Side-chain replacements in a minibinder against YciE

The binder covers a mostly helical surface of the ferritin-like metal-binding protein YciE. A hydrophobic patch of isoleucine, leucine and tryptophan side chains lies among acidic, basic and neutral polar residues.

Target sequence: MFLAHYLGLLHRSERELAGALRDVAADHRDEADVFHICRRLAERCDDHVGRLAPFVERYAEDAPDEPRRLHSALFDGTRAGGLGLLRDLHDLYLMAAECDVTWTLIGQAAQGARDEKPAGVVARCETETAIQLLWLRTRMKQAAPRALVVAT

Starting binder, 71 residues: SERKAIQMGNYAILQFGLDGVKEPPGLTKEEKKIIEKGLRISLKEYKSDPAFEKEEINAVKKALKKIRSQM

In silico complex, binder last:
């Protein structure tokens, strides 16, 4: 069942996003909101991973390998300075967007399979992922003028 | 500083938006004042700049109402 692949994809995507959020927090301590918020968001990703684990195990019968391409190129370390912050936020946004799309697809698949056990998990985690995306988008808007115009 | 106030406001917007916490843990009276100031500054900026969407403005308004109720 291809649902097992998407559960594995999302589980890995959430783990990798949590790690990237922590790395961005650690390397941008001079931005107090980024430092604290990325750590908070990483905790939410950890919660999502924990909530996913039972369903990953439940559908694991045909889950040989997790998808190879999930985040191989999006986040390869942080950058310093104002442009580095903008680029790191951009990478986080793309990673969170992949999580968001995958949550949506799993939600539709669960509905089609008439399996309502994950419905509450999907609803909660998708709502939190949408909040992450909104914050990242807003924060990039705040950072962009200085990074792209002033820093030339 | 205005920058620090805005950043504290950004944190409050996220914290209240996640709705898993009805009251932020352990905010001092001074921290609440700084957050309220930052949210006021952000609200003015977001309302005047078309790059900021209604959802973003509403998040600031919600956070501002909530922090003021705790002051």
């Amino acid at each position: 069942m291809f649902l097992a692949h998407y559960l594995g994809l999302l589980h890995r995507s959430e783990r990798e996003l949590a790690g990237a959020l922590r790395d961005v927090a650690a390397d941008h301590r001079d931005e107090a909101d980024v430092f604290h918020i990325c750590r908070r968001l990483a905790e939410r990703c950890d919660d999502h991973v924990g909530r996913l684990a039972p369903f990953v195990e439940r559908y694991a019968e045909d889950a040989p390998d997790e998808p190879r391409r999930l985040h191989s190129a999006l986040f390869d370390g942080t950058r310093a300075g104002g442009l580095g912050l903008l680029r790191d936020l951009h990478d986080l946004y793309l990673m969170a967007a992949e999580c968001d799309v995958t949550w949506t697809l799993i939600g539709q698949a669960a509905q089609g399979a008439r399996d309502e056990k994950p419905a509450g998990v999907v609803a909660r985690c998708e709502t939190e992922t949408a909040i992450q995306l909104l914050w990242l988008r807003t924060r990039m808007k705040q950072a962009a003028p200085r990074a792209l115009v002033v820093a030339t | 500083s205005e920058r620090k106030a805005i950043q504290m406001g950004n944190y409050a917007i996220l914290q209240f938006g996640l709705d898993g916490v009805k009251e932020p843990p352990g905010l001092t009276k001074e921290e609440k004042k700084i957050i309220e100031k930052g949210l006021r500054i952000s609200l003015k900026e977001y309302k005047s700049d078309p790059a900021f969407e209604k959802e973003e403005i509403n998040a600031v308004k919600k956070a501002l109402k909530k922090i003021r109720s705790q002051m």

All structures and binding outcomes here come from predicted complexes and assessments of their interfaces, and none is measured.

At the start, the binder's first helix runs past target Glu31, Asp33 and Arg40 and covers Ile37, Leu41 and Trp135. Its second and third helices and the loop between them meet the target from Leu134 to Gln142. This design is the current lead, and each variant is made from the lead of the moment.

As long as tyrosine 46 to glutamate and phenylalanine 52 to tryptophan are included together, the binder is predicted to underperform the current lead. Tyr46, in the binder's second helix, rests on target Thr138 and hydrogen bonds to Gln142, whereas glutamate only grazes Thr138. The new loop tryptophan spreads from target Lys141 onto Thr138 and Gln142, but binder Glu56 loses its hold on Thr138. The added coverage apparently fails to repay these losses.

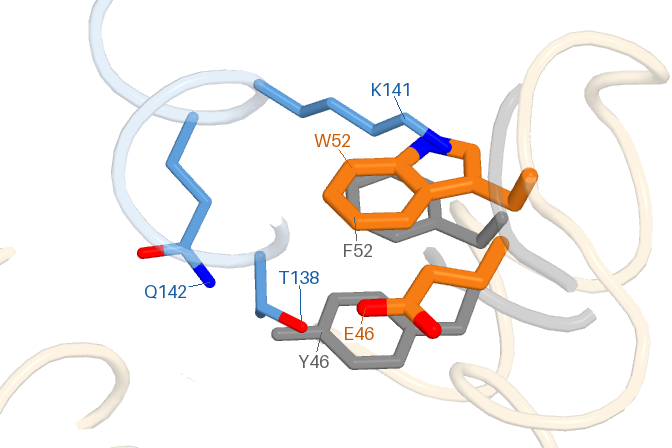
Tyrosine 46 to glutamate and phenylalanine 52 to tryptophan beside target Thr138, Lys141 and Gln142, with old side chains gray, new ones orange and target residues blue. Only one of the repeated predictions is pictured each time, with dashes for its possible hydrogen bonds; the text counts only contacts that most of the models share.

The isoleucine 6 to phenylalanine variant's predicted binding falls short of the current lead's. Ile6, in the binder's first helix, has no steady target contact, and the ring reaches target Gln142. That gain does not explain the decline, though the ring may crowd a residue already engaged by binder Asn10 and Tyr46.

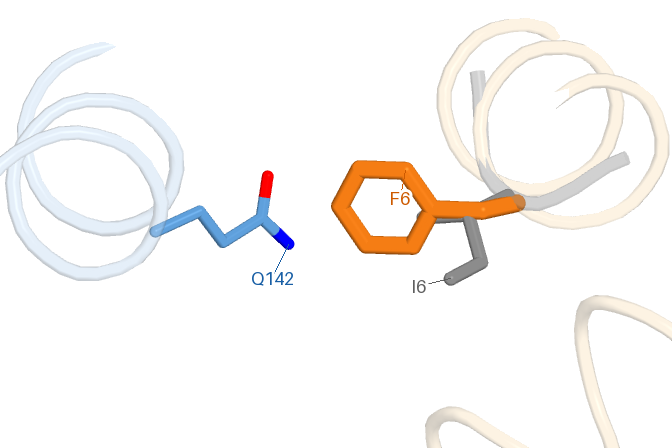
Isoleucine 6 to phenylalanine beside target Gln142.

A variant with leucine 18 to lysine and tyrosine 46 to methionine is built from the current lead. It is predicted to be much the weaker binder, and has no reliable pose. Binder Leu18 had lain against target Glu128 and Ile131, and Tyr46 against Thr138. Either adding charge at a hydrophobic contact or removing the ring could be responsible.

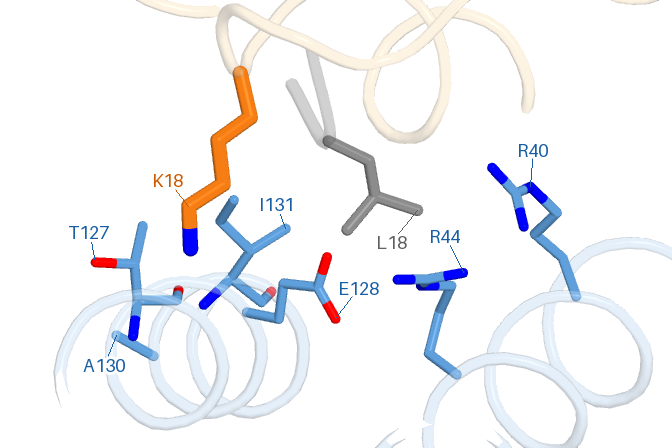
Leucine 18 to lysine, laid onto the earlier design's pose, near target Arg40, Arg44, Glu128 and Ile131.

Here glutamine 7 to alanine is examined. Predicted binding is essentially unaffected, and the lead stays. This first-helix position gives up its hydrogen bond to target Glu31 but still touches Asp33, while binder Leu18 gains contact with target Leu134 and binder Phe52 with target Gln142. The hydrogen bond seems dispensable, or else is offset by those gains.

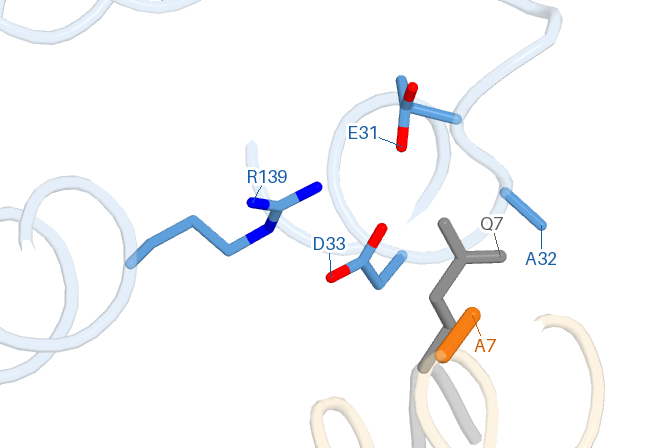
Glutamine 7 to alanine beside target Glu31, Ala32, Asp33 and Arg139.

Our calculations indicate that glutamine 15 to asparagine with glutamate 56 to aspartate strongly disfavors complex formation. Both binder side chains become a carbon shorter. Position 15 keeps its hydrogen bond to target Arg40. In the third helix, Asp56 keeps the polar links to target Thr138 and Lys141 and adds a salt bridge to Arg137, but loses glutamate's packing against Leu134, Thr138 and Lys141. That packing may matter more than the extra bridge, although neither replacement is isolated.

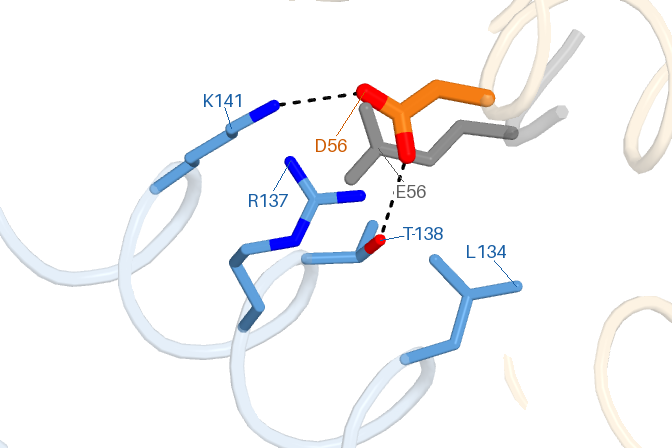
Glutamate 56 to aspartate among target Leu134, Arg137, Thr138 and Lys141.

Entry note: the variant with asparagine 10 to lysine and phenylalanine 52 to alanine is predicted to bind far less tightly than the current lead. It cannot be placed with confidence. Binder Asn10 had hydrogen bonded to target Asp33 and Gln142, and Phe52 had leaned on target Lys141. Lysine may be too long for the first role despite its suitable charge, or alanine too small for the second.

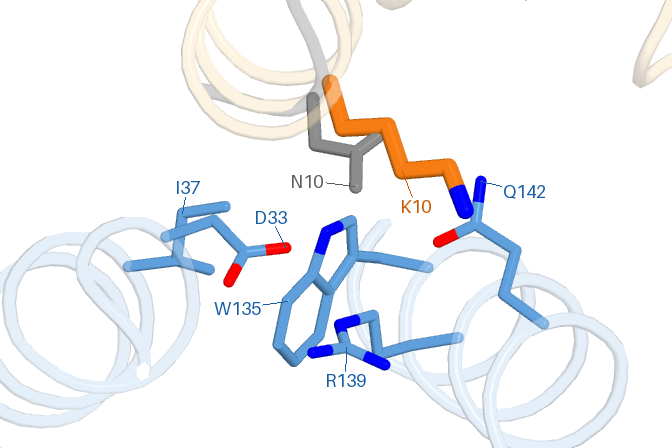
Asparagine 10 to lysine, laid onto the earlier design's pose, near target Asp33, Arg139 and Gln142.

As long as it carries tyrosine 11 to aspartate and glutamate 53 to serine, the binder is expected to trail the current lead. Binder Tyr11 covers target His36 and Ile37, while aspartate reaches only Ile37. In the binder's loop, serine forfeits the salt bridge to target Arg137 and merely brushes Lys141. Either loss could contribute.

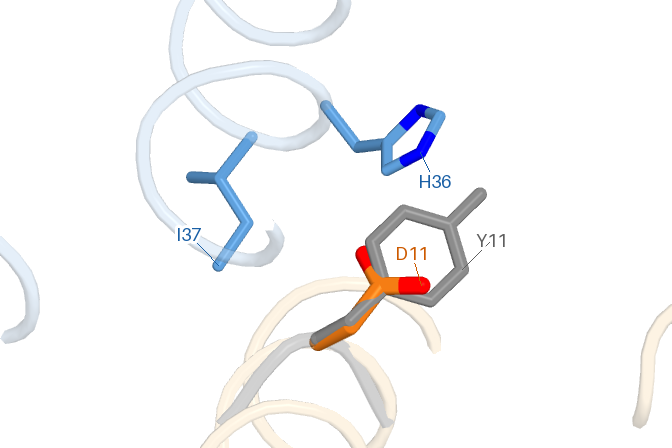
Tyrosine 11 to aspartate beside target His36 and Ile37.

The tyrosine 46 to leucine variant's computed binding falls far below the current lead's. No dependable pose emerges once the binder lacks the tyrosine that met target Thr138 and Gln142. Because this replacement stands alone, it suggests that hydrophobic character is not enough here, and that a branched side chain cannot supply the ring's reach or flat face.

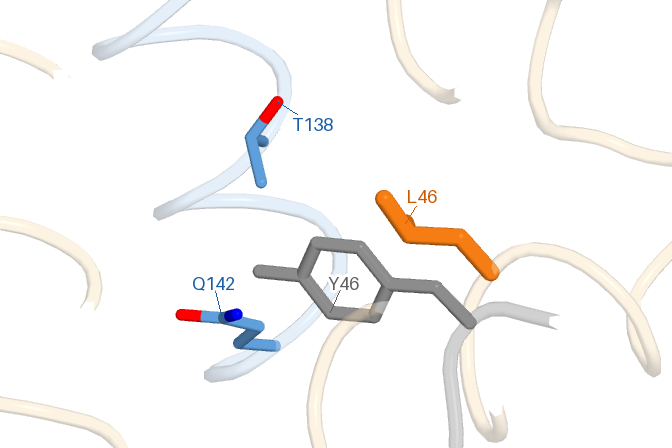
Tyrosine 46 to leucine beside target Thr138 and Gln142.

The glutamine 15 to aspartate variant is built from the current lead. It is modelled as a far weaker binder, with an uncertain placement. Binder Gln15 had hydrogen bonded to target Arg40, so an acid might seem a natural partner. Aspartate, however, is shorter, less suited to a helix and costly to strip of water, any of which could outweigh the attraction.

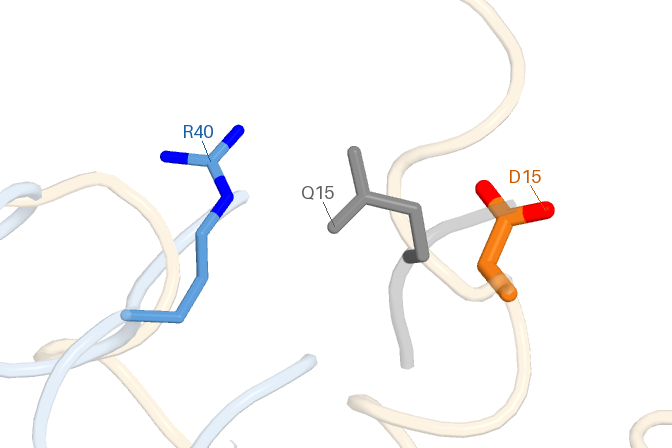
Glutamine 15 to aspartate, laid onto the earlier design's pose, near target Arg40.

Here leucine 14 to phenylalanine is examined. Predicted binding is enhanced, and this variant becomes the current lead. From the binder's first helix, the ring keeps leucine's contacts with target Ile37, Leu41 and Trp135 and also reaches Arg40, probably filling the hydrophobic patch more completely. Binder Leu18 trades target Ile131 for Leu134, and binder Phe52 picks up target Gln142.

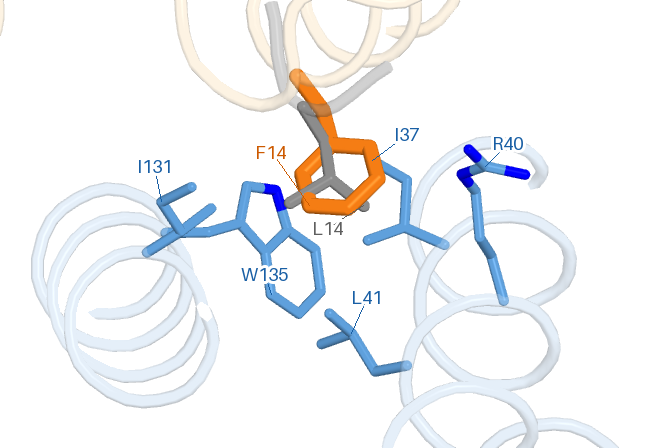
Leucine 14 to phenylalanine among target Ile37, Arg40, Leu41, Ile131 and Trp135.

Our calculations indicate that phenylalanine 14 to leucine with glutamate 56 to asparagine heavily disfavors the complex. No trustworthy pose remains. Restoring Leu14 undoes the previous gain, but the starting binder docked with that leucine and differs from this variant only at position 56. This points to the importance of binder Glu56, which hydrogen bonds to target Thr138, pairs with the charge of Lys141 and lies against both.

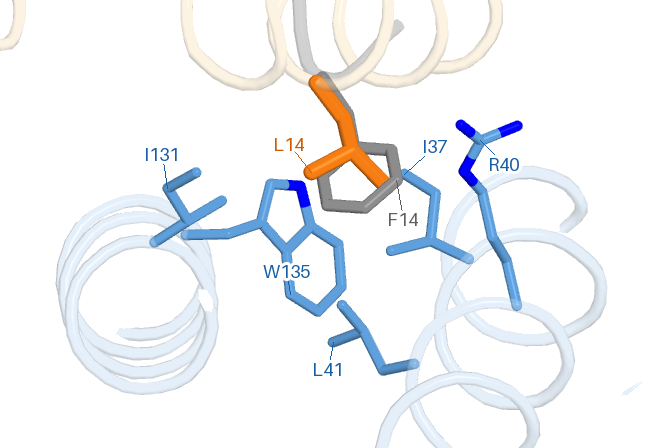
Phenylalanine 14 to leucine among target Ile37, Arg40, Leu41, Ile131 and Trp135.

Entry note: the variant with arginine 3 to glutamate and aspartate 19 to glutamate is predicted to bind more tightly than the current lead. Both first-helix replacements are carried forward. Binder Asp19 had formed salt bridges with target Arg40 and Arg44; the longer glutamate bridges only to Arg40 but also nestles against it. Position 3 exchanges a salt bridge with target Glu31 for a nearby like charge, which looks unfavorable. The new packing may help, but the contacts do not fully explain the gain.

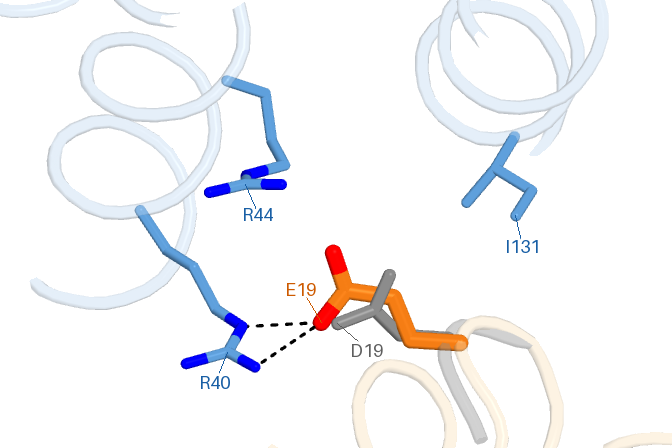
Aspartate 19 to glutamate beside target Arg40, Arg44 and Ile131.

As long as asparagine 10 to aspartate and glutamate 19 to glutamine are both present, the binder is predicted to underperform the current lead. Binder Asp10 loses the hydrogen bonds to target Asp33 and Gln142 and sets a negative charge beside Asp33. Binder Gln19 gives up the salt bridge to target Arg40 and touches Ile131 instead. Both changes plausibly hurt, in unknown shares.

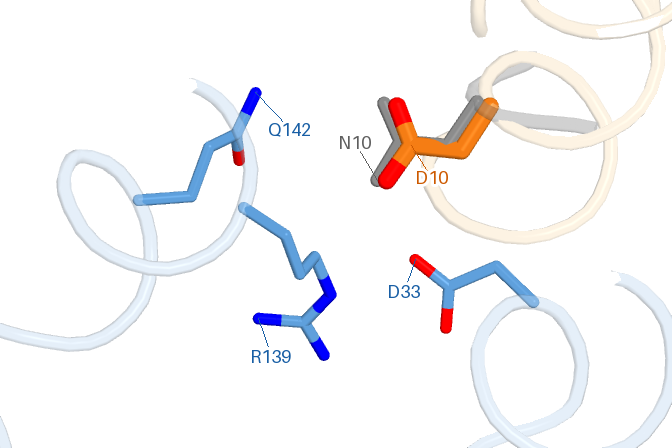
Asparagine 10 to aspartate beside target Asp33, Arg139 and Gln142.

With glutamine 15 to methionine and tyrosine 46 to phenylalanine, the variant's predicted binding outperforms the current lead's, and both replacements are kept. Binder Gln15 by now hardly reaches target Arg40, whereas methionine lies against it. Binder Phe46 loses the hydrogen bond to target Gln142 but presses on both Thr138 and Gln142, suggesting that the ring matters more than the hydroxyl. Binder Tyr11 slips off target Ile37. The gain belongs to the pair, since neither is tried alone.

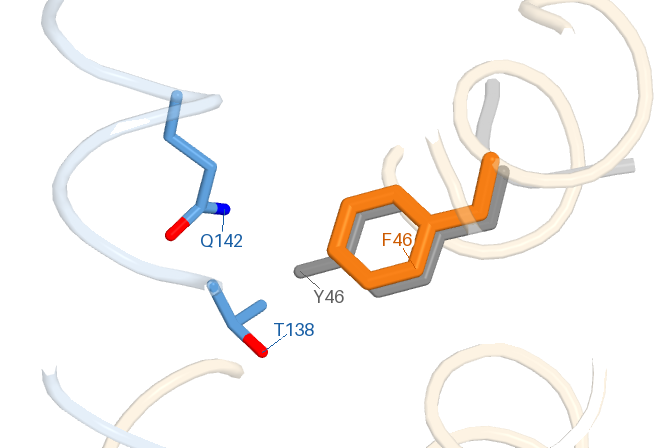
Tyrosine 46 to phenylalanine beside target Thr138 and Gln142.

The glutamine 7 to glutamate variant is built from the current lead. It is computed to bind neither more strongly nor more weakly, and is not kept. Glutamate retains contact with target Glu31 and Asp33 and a hydrogen bond to the Ala32 backbone, but loses the bond to Glu31 and brings like charge near Asp33. Binder Glu3 no longer sits close to target Glu31, which may compensate.

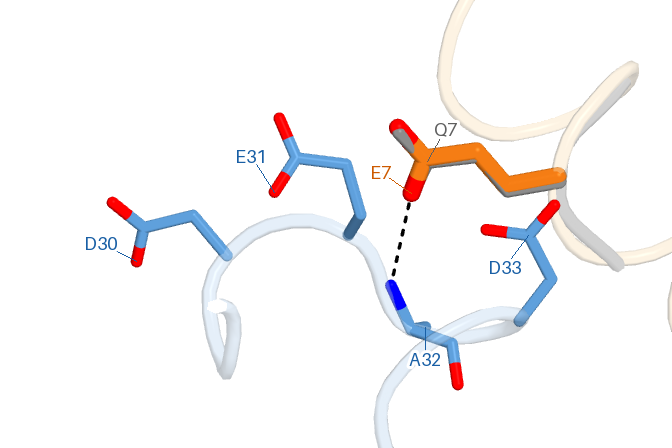
Glutamine 7 to glutamate beside target Asp30, Glu31, Ala32 and Asp33.

Here phenylalanine 52 to tyrosine is examined. Modelled binding is about unchanged, so the lead stands. The binder's loop ring stays on target Lys141 and leaves Gln142, while binder Leu18 regains target Ile131. The added hydroxyl appears to find no partner on the target.

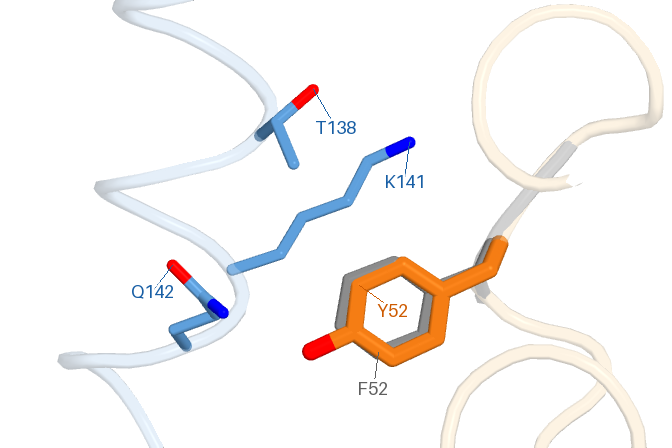
Phenylalanine 52 to tyrosine beside target Thr138, Lys141 and Gln142.

Our calculations indicate that glutamine 7 to arginine is roughly neutral toward complex formation, and it is not carried forward. Arginine forms a salt bridge with target Glu31 and still touches Asp33, but approaches the positive Arg139. Binder Glu3 leaves target Glu31 and pairs with Arg146. With both charges nearby on the target, attraction and repulsion may cancel for either an acid or a base at position 7.

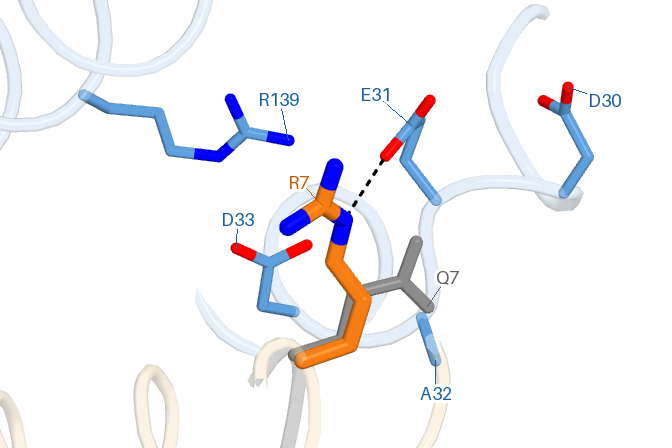
Glutamine 7 to arginine beside target Glu31, Asp33 and Arg139.

Entry note: the glutamate 55 to leucine variant is expected to bind about as tightly as the current lead, which is retained. Either side chain rests on target Leu134 from the binder's third helix, so that contact seems to need no charge. Binder Glu53 loses its salt bridge to target Arg137 with no evident net cost.

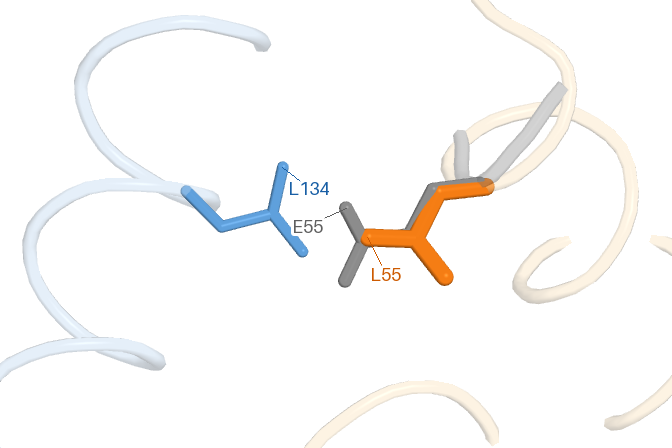
Glutamate 55 to leucine beside target Leu134.

As long as asparagine 10 to histidine is included, the binder is predicted to fall behind the current lead. Histidine preserves the hydrogen bonds to target Asp33 and Gln142 and adds packing on Gln142. However, binder Gln7 loses its packing on target Glu31 and its bond to the Ala32 backbone, and binder Glu3 also leaves Glu31. The bulkier ring may nudge this end of the helix away from the target.

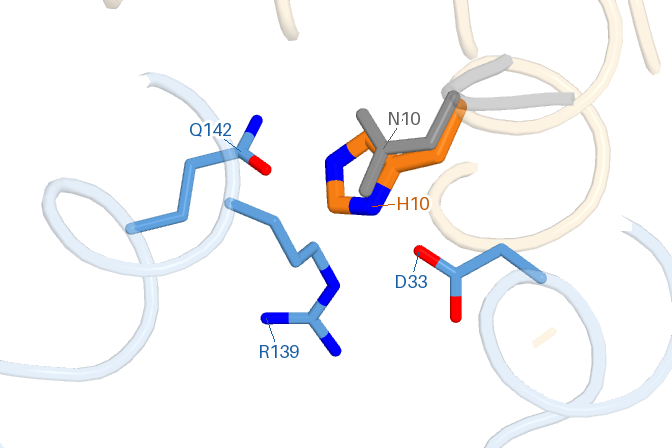
Asparagine 10 to histidine beside target Asp33, Arg139 and Gln142.

The best design overall carries arginine 3 to glutamate, leucine 14 to phenylalanine, glutamine 15 to methionine, aspartate 19 to glutamate and tyrosine 46 to phenylalanine. It is predicted to bind far better than the start, with a confidently modelled interface.

Final sequence: SEEKAIQMGNYAIFMFGLEGVKEPPGLTKEEKKIIEKGLRISLKEFKSDPAFEKEEINAVKKALKKIRSQM

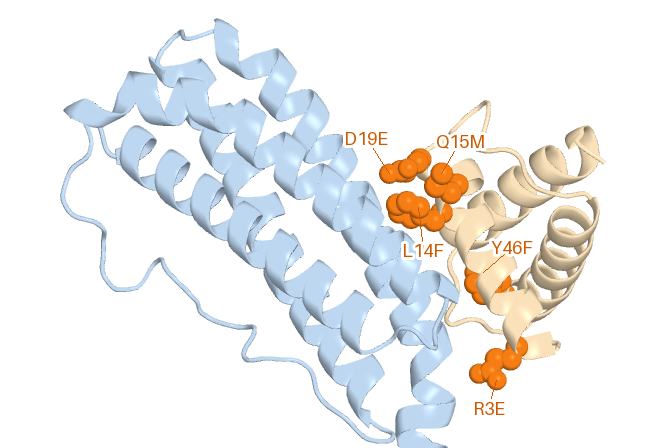
The whole final complex, with the target pale blue, the binder pale orange and side chains that differ from the start as orange spheres.

The predictions favor aromatic rings at binder positions 14 and 46: phenylalanine over the target patch of Ile37, Leu41, Ile131 and Trp135, and another flat ring against Thr138 and Gln142. They favor a compact, neutral asparagine at position 10, linking target Asp33 and Gln142, and a glutamate at 56, with the length and charge to engage target Thr138 and Lys141. Around target Arg40 they favor long side chains that lie against it, binder Met15 and Glu19, though each arrived with another replacement. Rings at binder positions 11 and 52, covering target His36 and Lys141, seem worth keeping, although they were removed only in paired changes.

Binder position 7 tolerates small, acidic or basic side chains, 52 accepts tyrosine and 55 accepts leucine, all without predicted gain. The predictions disfavor non-aromatic residues at 46, aspartate at 15, phenylalanine at 6 and histidine at 10, and, less certainly, charge at 10 or a shorter side chain at 56. Across this surface, they appear to reward close packing more reliably than an added salt bridge.